# Changing a minibinder against a pyridoxamine 5'-phosphate oxidase domain protein

The target is a pyridoxamine 5'-phosphate oxidase N-terminal domain-containing protein.

Target sequence: MVNENPMNHDALSQFANQQYLNLESFKRDGTAVQTPLWFAEDNGTLYVYTMAKAWKVKRIRRNPRVRITPCTMRGKVTGQWVEAEAHIVDGTAAQHGQTLLLQKYGWMKQVGNIFSRLMKRERIVMTINLKT

Starting binder sequence: DKNEKIKEELEELKEIAKEFLTELKKIYRQNGGNNPKLRKLIRLVKRVYKSVKKVLKKIKKGDDDTSKDFKELEKLLKKLEKMMKFFQ

Predicted structure:
């Protein structure tokens, strides 16, 4: 493996061919809270989605600073933590994220979407951009 | 009254389970079948549907001996919620 890249290129490339990222969001007192999530990457932006009422969404609205790393389904870290910013999006950006996630996760996301609709559980999309 | 409220909630759950089952079977066919994880989910949703129907039948007949039936339904719903975590 060649380490000729700037730290930014290595930071993003570790998410290639990965099923999960672990998202760290921060409480007011600086305590980190980790959540494994599906994600899809497009042109350096990562798209994730989560329950609109989740505590991580409230934390991110207050403080968009997050850290991310590849992980297993259960959240075991498999890469390097990198600094990023997360933002809740709507409209065409949210639709783009949903399309990317549907393309990546296929029938499993179709099942999750149906279940969320039937249970009337609102979900939102967030973008994640690495800090340089 | 509280029995009427419970019946309404169970009727809603029954319809949700029925619709979910219908949609899951469509996905199963569209993906060519032979999908063990999706088949396992379909079987679980079918068990939820049957369990709700059993509780509703007892309540409509005035049968007060429903404690075991509610416990079984709760167990299945917990299992469904756990399984649905894999389908973000």
């Amino acid at each position: 493996m060649v380490n000729e890249n700037p730290m930014n290129h290595d930071a993003l490339s570790q998410f290639a061919n990965q099923q999960y990222l672990n998202l760290e969001s921060f409480k007011r007192d600086g305590t980190a809270v980790q959540t494994p999530l599906w994600f899809a990457e497009d042109n350096g932006t990562l798209y994730v989605y989560t329950m609109a009422k989740a505590w991580k969404v409230k934390r991110i609205r207050r403080n968009p600073r997050v850290r991310i790393t590849p992980c297993t389904m259960r959240g075991k870290v498999t890469g390097q933590w990198v600094e990023a910013e997360a933002h809740i999006v709507d409209g065409t950006a949210a639709q783009h994220g949903q399309t990317l996630l549907l393309q990546k996760y296929g029938w499993m996301k179709q099942v999750g979407n149906i279940f969320s609709r039937l249970m009337k559980r609102e979900r939102i999309v967030m973008t994640i951009n690495l800090k340089t | 009254d509280k029995n009427e409220k419970i019946k309404e909630e169970l009727e809603e759950l029954k319809e949700i389970a029925k619709e979910f089952l219908t949609e899951l079977k469509k996905i199963y066919r569209q993906n060519g079948g032979n999908n063990p994880k999706l088949r396992k989910l379909i079987r679980l949703v079918k068990r939820v549907y049957k369990s709700v129907k059993k509780v509703l039948k007892k309540i409509k007949k005035g049968d007060d001996d429903t404690s075991k039936d509610f416990k079984e339904l709760e167990k299945l719903l917990k299992k469904l919620e756990k399984m649905m975590k894999f389908f973000q």

Every structure and binding effect here is predicted by computer rather than measured.

## The first helix and the C-terminal end

Round 1. The binder's Ile27, in its first helix, rests against target Gln110 and Val111. Would valine in place of Ile27 strengthen the grip?

Result: Yes, predicted binding improves, and this variant becomes the reference, the design on which further changes are made and judged. Val27 only grazes target Trp107, Gln110, Val111 and Ile114, so a smaller side chain may relieve crowding against that helix.

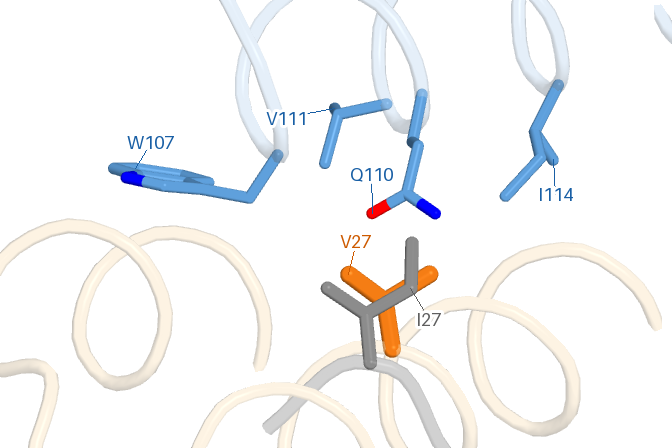
Valine (orange) in place of Ile27 (gray), with target Trp107, Gln110, Val111 and Ile114 (blue). The close-ups each come from a single predicted structure, whose polar contacts are dashed; the discussion ignores those that don't recur across predictions.

Round 2. Binder Glu23 touches target Ile114, Glu81 has no steady partner, and Phe87 lies against target Trp107, Met108 and Val111. How does binding compare with methionine in place of Glu23, valine in place of Glu81 and arginine in place of Phe87?

Result: It is predicted to be far weaker, with no reliable bound arrangement. A charge at Phe87's hydrophobic site is a plausible cause, though no change is isolated.

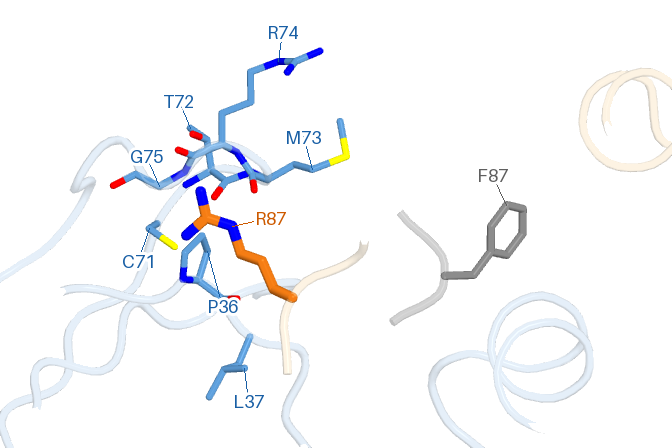
Arginine in place of Phe87, overlaid on the reference's pose, near target Leu37, Met73 and Arg74.

Round 3. Is tryptophan in place of Phe87, the binder's contact with target Trp107, Met108 and Val111, expected to keep, gain or lose binding?

Result: It is likely to lose binding. Trp87 keeps those partners and adds target Trp38, but the larger ring may fit less comfortably.

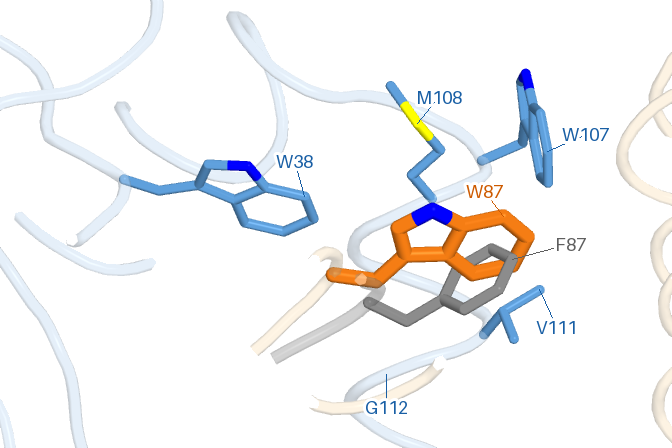
Tryptophan in place of Phe87, among target Trp38, Trp107, Met108 and Val111.

Round 4. Binder Glu23 meets target Ile114, Phe86 meets target Met73, and Ser67 has no lasting contact. Which way does binding move with glutamine in place of Glu23, lysine in place of Ser67 and proline in place of Phe86?

Result: Downward, in the prediction. Gln23 keeps its partner, Pro86 only brushes the target, and binder Glu19 loses its salt bridge to target Arg117. Proline may distort the end of the third helix.

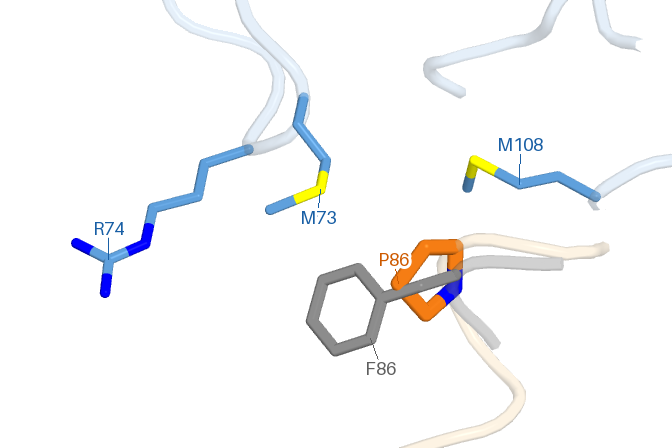
Proline in place of Phe86, with target Met73, Arg74 and Met108.

Round 5. Binder Ile16 skims target Leu118 and Met119, while Glu19 pairs with target Arg117 and touches Leu118. Would valine in place of Ile16 and methionine in place of Glu19 hurt the grip?

Result: Yes, modelled binding weakens. The nonpolar contacts persist, but uncharged Met19 cannot form the salt bridge, which may contribute.

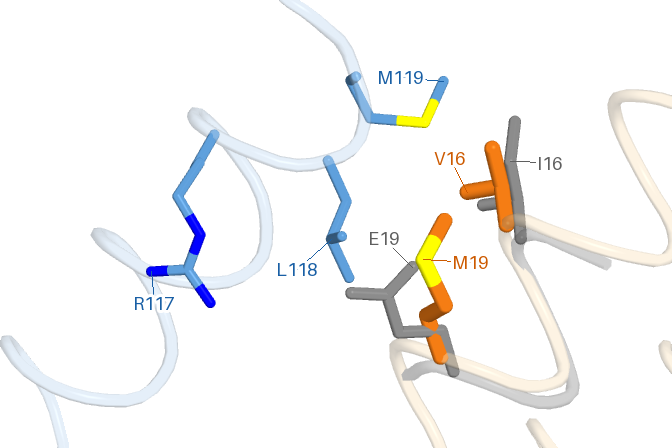
Valine in place of Ile16 and methionine in place of Glu19, with target Arg117, Leu118 and Met119.

## The second and third helices and the tail

Round 6. Binder Val27 and Leu41 both graze the target helix around Val111. How would binding shift with isoleucine in place of Val27 and methionine in place of Leu41?

Result: It would likely weaken. Both new residues press on target Val111, and Ile27 also on Gln110 and Ile114. Together with round 1, this suggests limited room for bulk here.

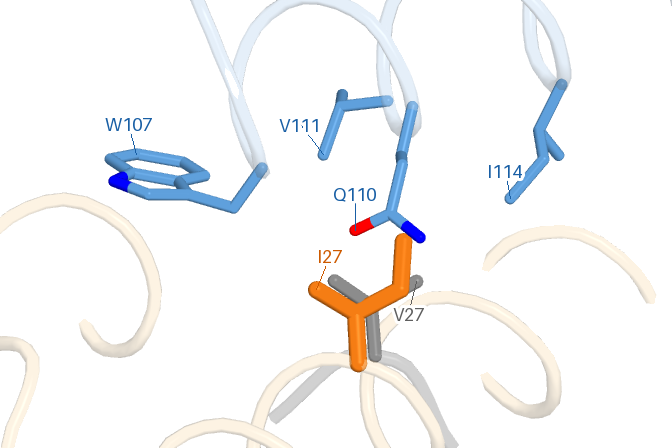
Isoleucine in place of Val27, with target Trp107, Gln110, Val111 and Ile114.

Round 7. Leu77 and Glu81, in the binder's third helix, have no steady target partners. Would glutamine in place of Leu77 and aspartate in place of Glu81 strengthen the grip?

Result: Yes, computed binding strengthens, and both changes enter the reference. Neither new residue engages the target consistently, so the contacts do not explain the gain.

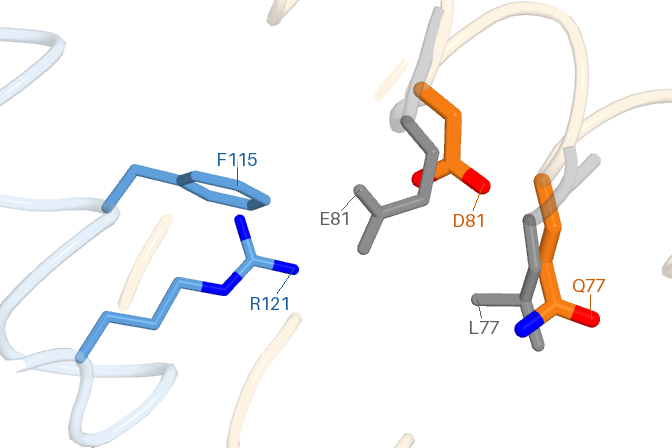
Glutamine in place of Leu77 and aspartate in place of Glu81, with target Phe115 and Arg121.

Round 8. The binder's last residue, Gln88, lies against target Leu37 and Trp38. It hydrogen-bonds to Trp38's backbone and, through its own backbone, to target Arg123. How does binding compare with serine in place of Gln88?

Result: It is predicted to be about the same, and the reference keeps glutamine. Ser88 only skims target Trp38, Tyr49 and Arg123, suggesting that the tail's contacts add little.

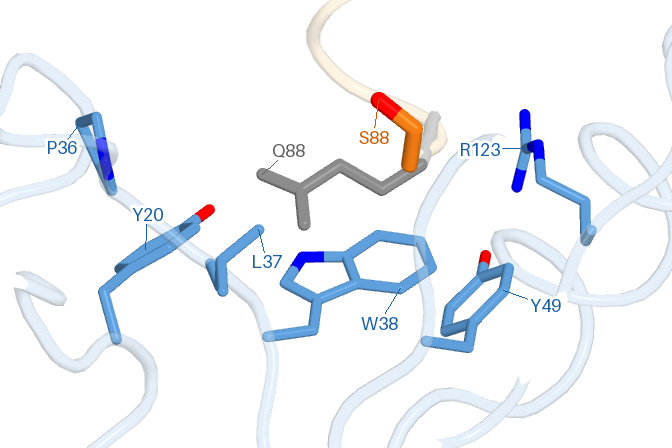
Serine in place of Gln88, with target Leu37, Trp38, Tyr49 and Arg123.

## The face against the target helix

Round 9. Binder Glu19 contacts target Arg117 and Leu118, Asn31 hydrogen-bonds to target Gln110, and Phe87 covers target Trp107, Met108 and Val111. Should binding hold, rise or fall with alanine in place of Glu19, glycine in place of Asn31 and lysine in place of Phe87?

Result: It is expected to fall sharply. Ala19 loses the salt bridge, Gly31 loses the hydrogen bond, and Lys87 reaches target Trp38, Tyr49 and Met108 but leaves Trp107 and Val111. Polar and hydrophobic losses probably add up.

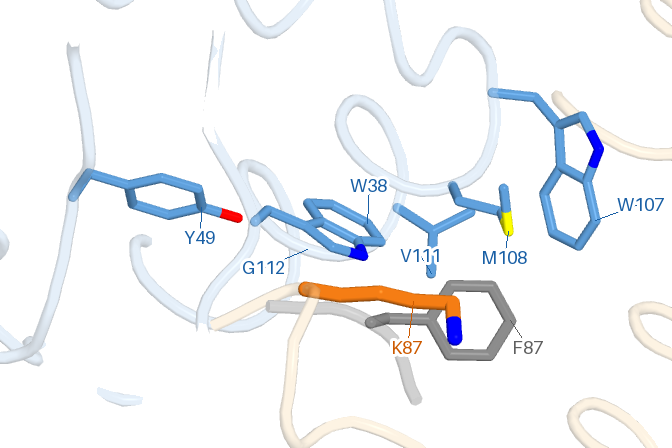
Lysine in place of Phe87, with target Trp38, Tyr49, Trp107 and Met108.

Round 10. Binder Glu23 touches target Ile114 and now pairs with Arg117, Phe87 covers the target's Trp107 patch, and Gln88 meets target Leu37, Trp38 and Arg123. Which way does binding move with methionine in place of Glu23, arginine in place of Phe87 and glutamate in place of Gln88?

Result: Steeply downward in the prediction, with no dependable docking. Round 2 shares Met23 and Arg87, casting suspicion on those changes without separating them.

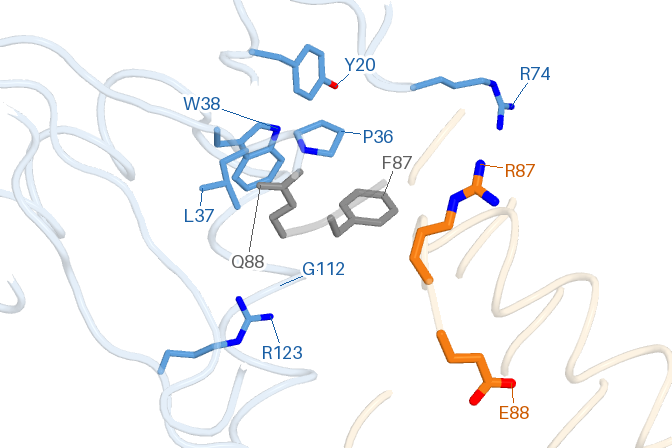
Arginine in place of Phe87 and glutamate in place of Gln88, overlaid on the reference's pose, near target Leu37, Trp38 and Arg123.

Round 11. Binder Glu19 meets target Arg117 and Leu118, Leu24 meets target Val111, and Lys37 meets target Trp107. Would lysine in place of Glu19, histidine in place of Leu24 and proline in place of Lys37 hurt the grip?

Result: Yes, predicted binding drops greatly. The binder sits differently, and none of the new residues holds a contact. Charge repulsion, buried polarity and a disturbed helix could each contribute.

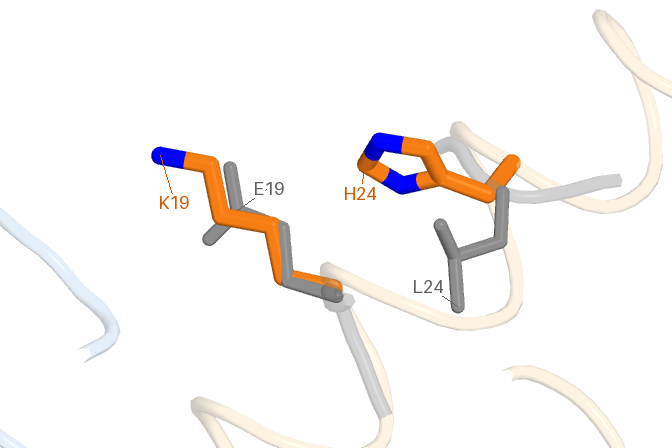
Lysine in place of Glu19 and histidine in place of Leu24, with the reference overlaid on the variant's pose.

Round 12. Binder Phe20 lies against target Ile114, Phe115 and Leu118, Leu38 touches target Trp107, and Arg47 has no steady partner. How would binding shift with isoleucine in place of both Phe20 and Leu38, and alanine in place of Arg47?

Result: It is predicted to strengthen, and all three changes join the reference. Both isoleucines keep the old partners, Ile20 adds target Met119, and binder Leu41 settles onto target Val111 and Phe115. Binder Asn31 trades target Gln110 for Trp107, while Phe86 leaves target Met73. Closer hydrophobic nesting may explain the gain, though no single change can be credited.

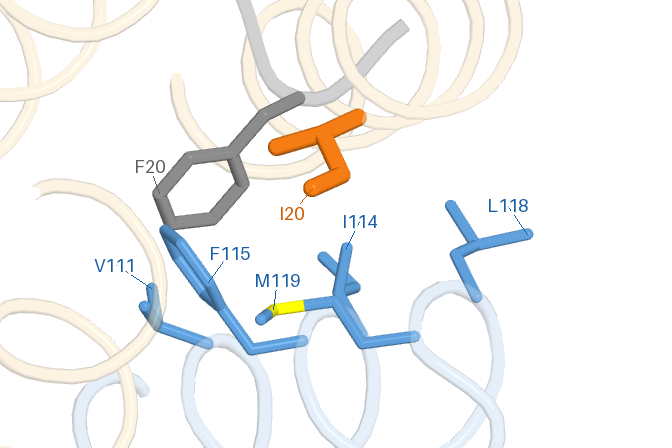
Isoleucine in place of Phe20, with target Ile114, Phe115, Leu118 and Met119.

Round 13. Binder Leu24 rests on target Val111. Would methionine in place of Leu24 strengthen the grip?

Result: No, the modelled grip weakens. Met24 still touches Val111, but binder Leu41 no longer does, and a salt bridge that the reference now makes from Asp81 to target Arg121 disappears. Branched leucine may support the surrounding packing better than flexible methionine.

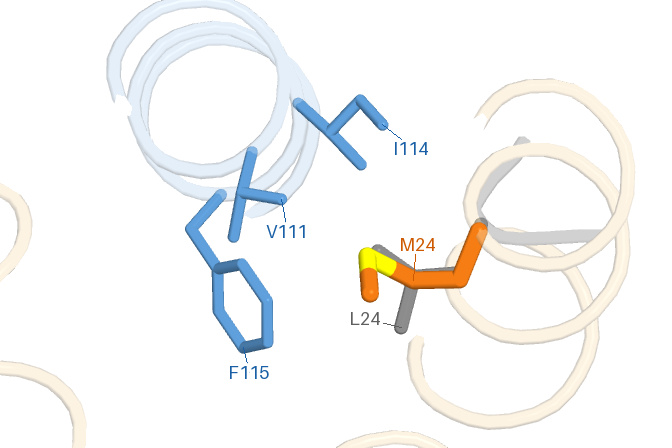
Methionine in place of Leu24, with target Val111, Ile114 and Phe115.

## The helix ends and the tail

Round 14. Binder Glu19 touches target Leu118, Met84 nestles among target Met51, Phe115, Met119 and Arg121, and Gln88 meets target Trp38 and Arg123. Is binding kept, gained or lost with glutamine in place of Glu19, alanine in place of Met84 and serine in place of Gln88?

Result: Some loss is expected. Gln19 keeps its partner, Ser88 makes only glancing contacts, and Ala84 scarcely reaches target Arg121. Since Ser88 is tolerated in round 8, the space Met84 vacates is a plausible cause, although the reference has since changed.

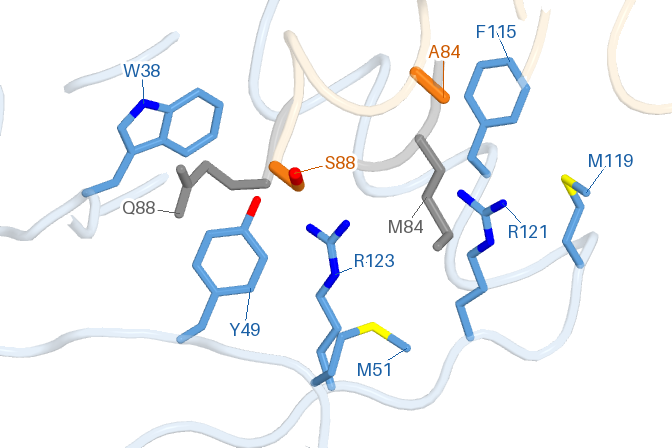
Alanine in place of Met84 and serine in place of Gln88, with target Trp38, Met51, Phe115, Met119 and Arg121.

Round 15. Binder Asn31 leans on target Trp107, and Gln88 meets target Trp38 and Arg123. Which way does binding move with glutamine in place of Asn31 and serine in place of Gln88?

Result: Downward, as computed. Gln31 keeps its partner, but the tail loosens, and binder Leu41, Leu80 and Asp81 lose target Val111, Met119 and Arg121, respectively. The longer amide may nudge the binder out of position.

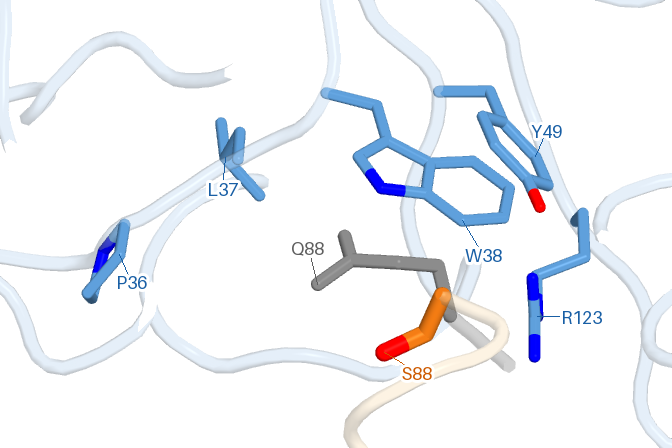
Serine in place of Gln88, with target Trp38, Tyr49 and Arg123.

Round 16. Binder Phe86 now has no lasting target contact. Would proline in place of Phe86 hurt the grip?

Result: Yes, predicted binding weakens. Pro86 brushes target Trp38, Met73 and Met108, and the third helix's contacts rearrange, with binder Met83 leaving target Phe115. Proline cannot donate a backbone hydrogen bond, so helix distortion would fit both this result and round 4.

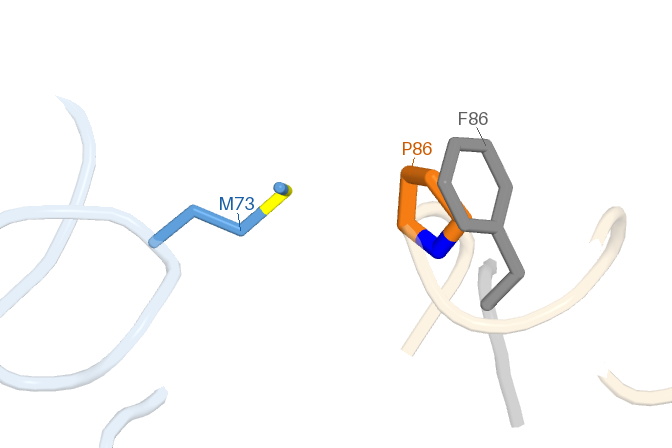
Proline in place of Phe86, beside target Met73.

## Along the first helix

Round 17. Binder Glu19 touches target Leu118, Glu23 contacts target Ile114 and Arg117, and Val27 grazes the same target helix. How would binding shift with tyrosine in place of Glu19, aspartate in place of Glu23 and arginine in place of Val27?

Result: It is expected to weaken greatly. The binder docks differently, with no steady contact from these positions. Bulky, charged arginine probably suits position 27 poorly, though the other changes may share the blame.

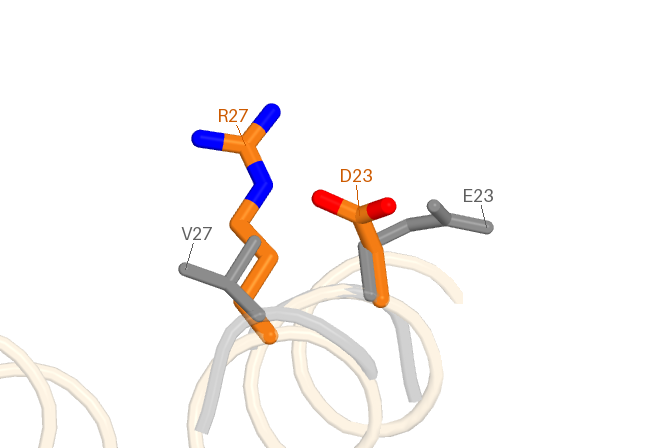
Aspartate in place of Glu23 and arginine in place of Val27, with the reference overlaid on the variant's pose.

Round 18. Binder Ile16 skims target Leu118 and Met119, and Asn31 leans on target Trp107. How does binding compare with alanine in place of Ile16 and glutamine in place of Asn31?

Result: It is predicted to be weaker. Both positions keep their partners, but contacts shift elsewhere, and binder Glu23 loses its salt bridge to target Arg117. Either change could matter, as a smaller residue 16 and Gln31 each appear in an earlier setback.

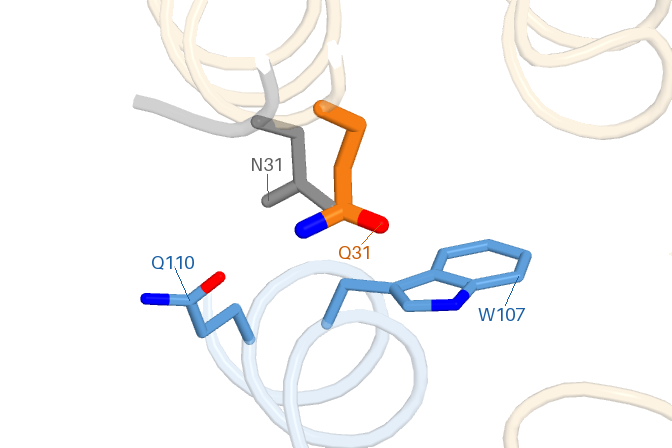
Glutamine in place of Asn31, with target Trp107 and Gln110.

## The whole interface

The best design comes from round 12 and is predicted to bind far better than the start. It carries Ile20, Val27, Ile38, Ala47, Gln77 and Asp81.

Final binder sequence: DKNEKIKEELEELKEIAKEILTELKKVYRQNGGNNPKIRKLIRLVKAVYKSVKKVLKKIKKGDDDTSKDFKELEKLQKKLDKMMKFFQ

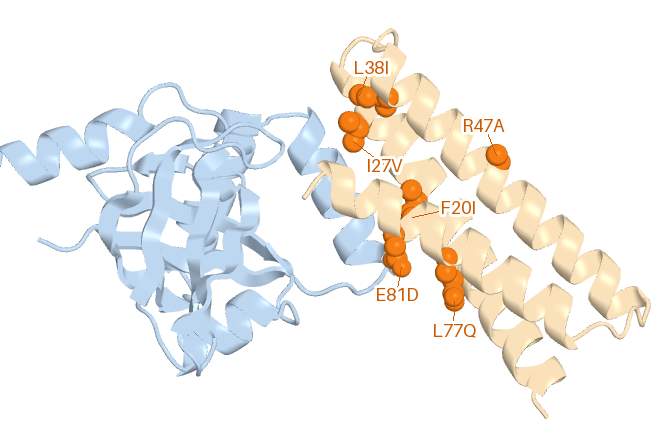
The final complex, with the target pale blue, the binder pale orange and side chains that differ from the start as orange spheres.

The predictions favor a closely fitted hydrophobic face against the target helix from Trp107 to Met119. On the binder, single changes support phenylalanine over tryptophan at 87, leucine over methionine at 24 and valine over isoleucine at 27. Binder Ile20, Ile38, Leu41, Leu80, Met83 and Met84 complete that face, though their individual contributions are untested.

At the rim, the favored binder has acidic Glu23 and Asp81 opposite target Arg117 and Arg121, keeps Glu19 by target Leu118, and sets Asn31 and Lys37 against target Trp107. Binder position 88 appears more forgiving when changed alone. The predictions argue against proline at 86 and, from combined changes only, against positive charge at 19, 27 or 87, shrinking 16 or 84, and lengthening 31. Fit appears to matter more than simply adding contacts.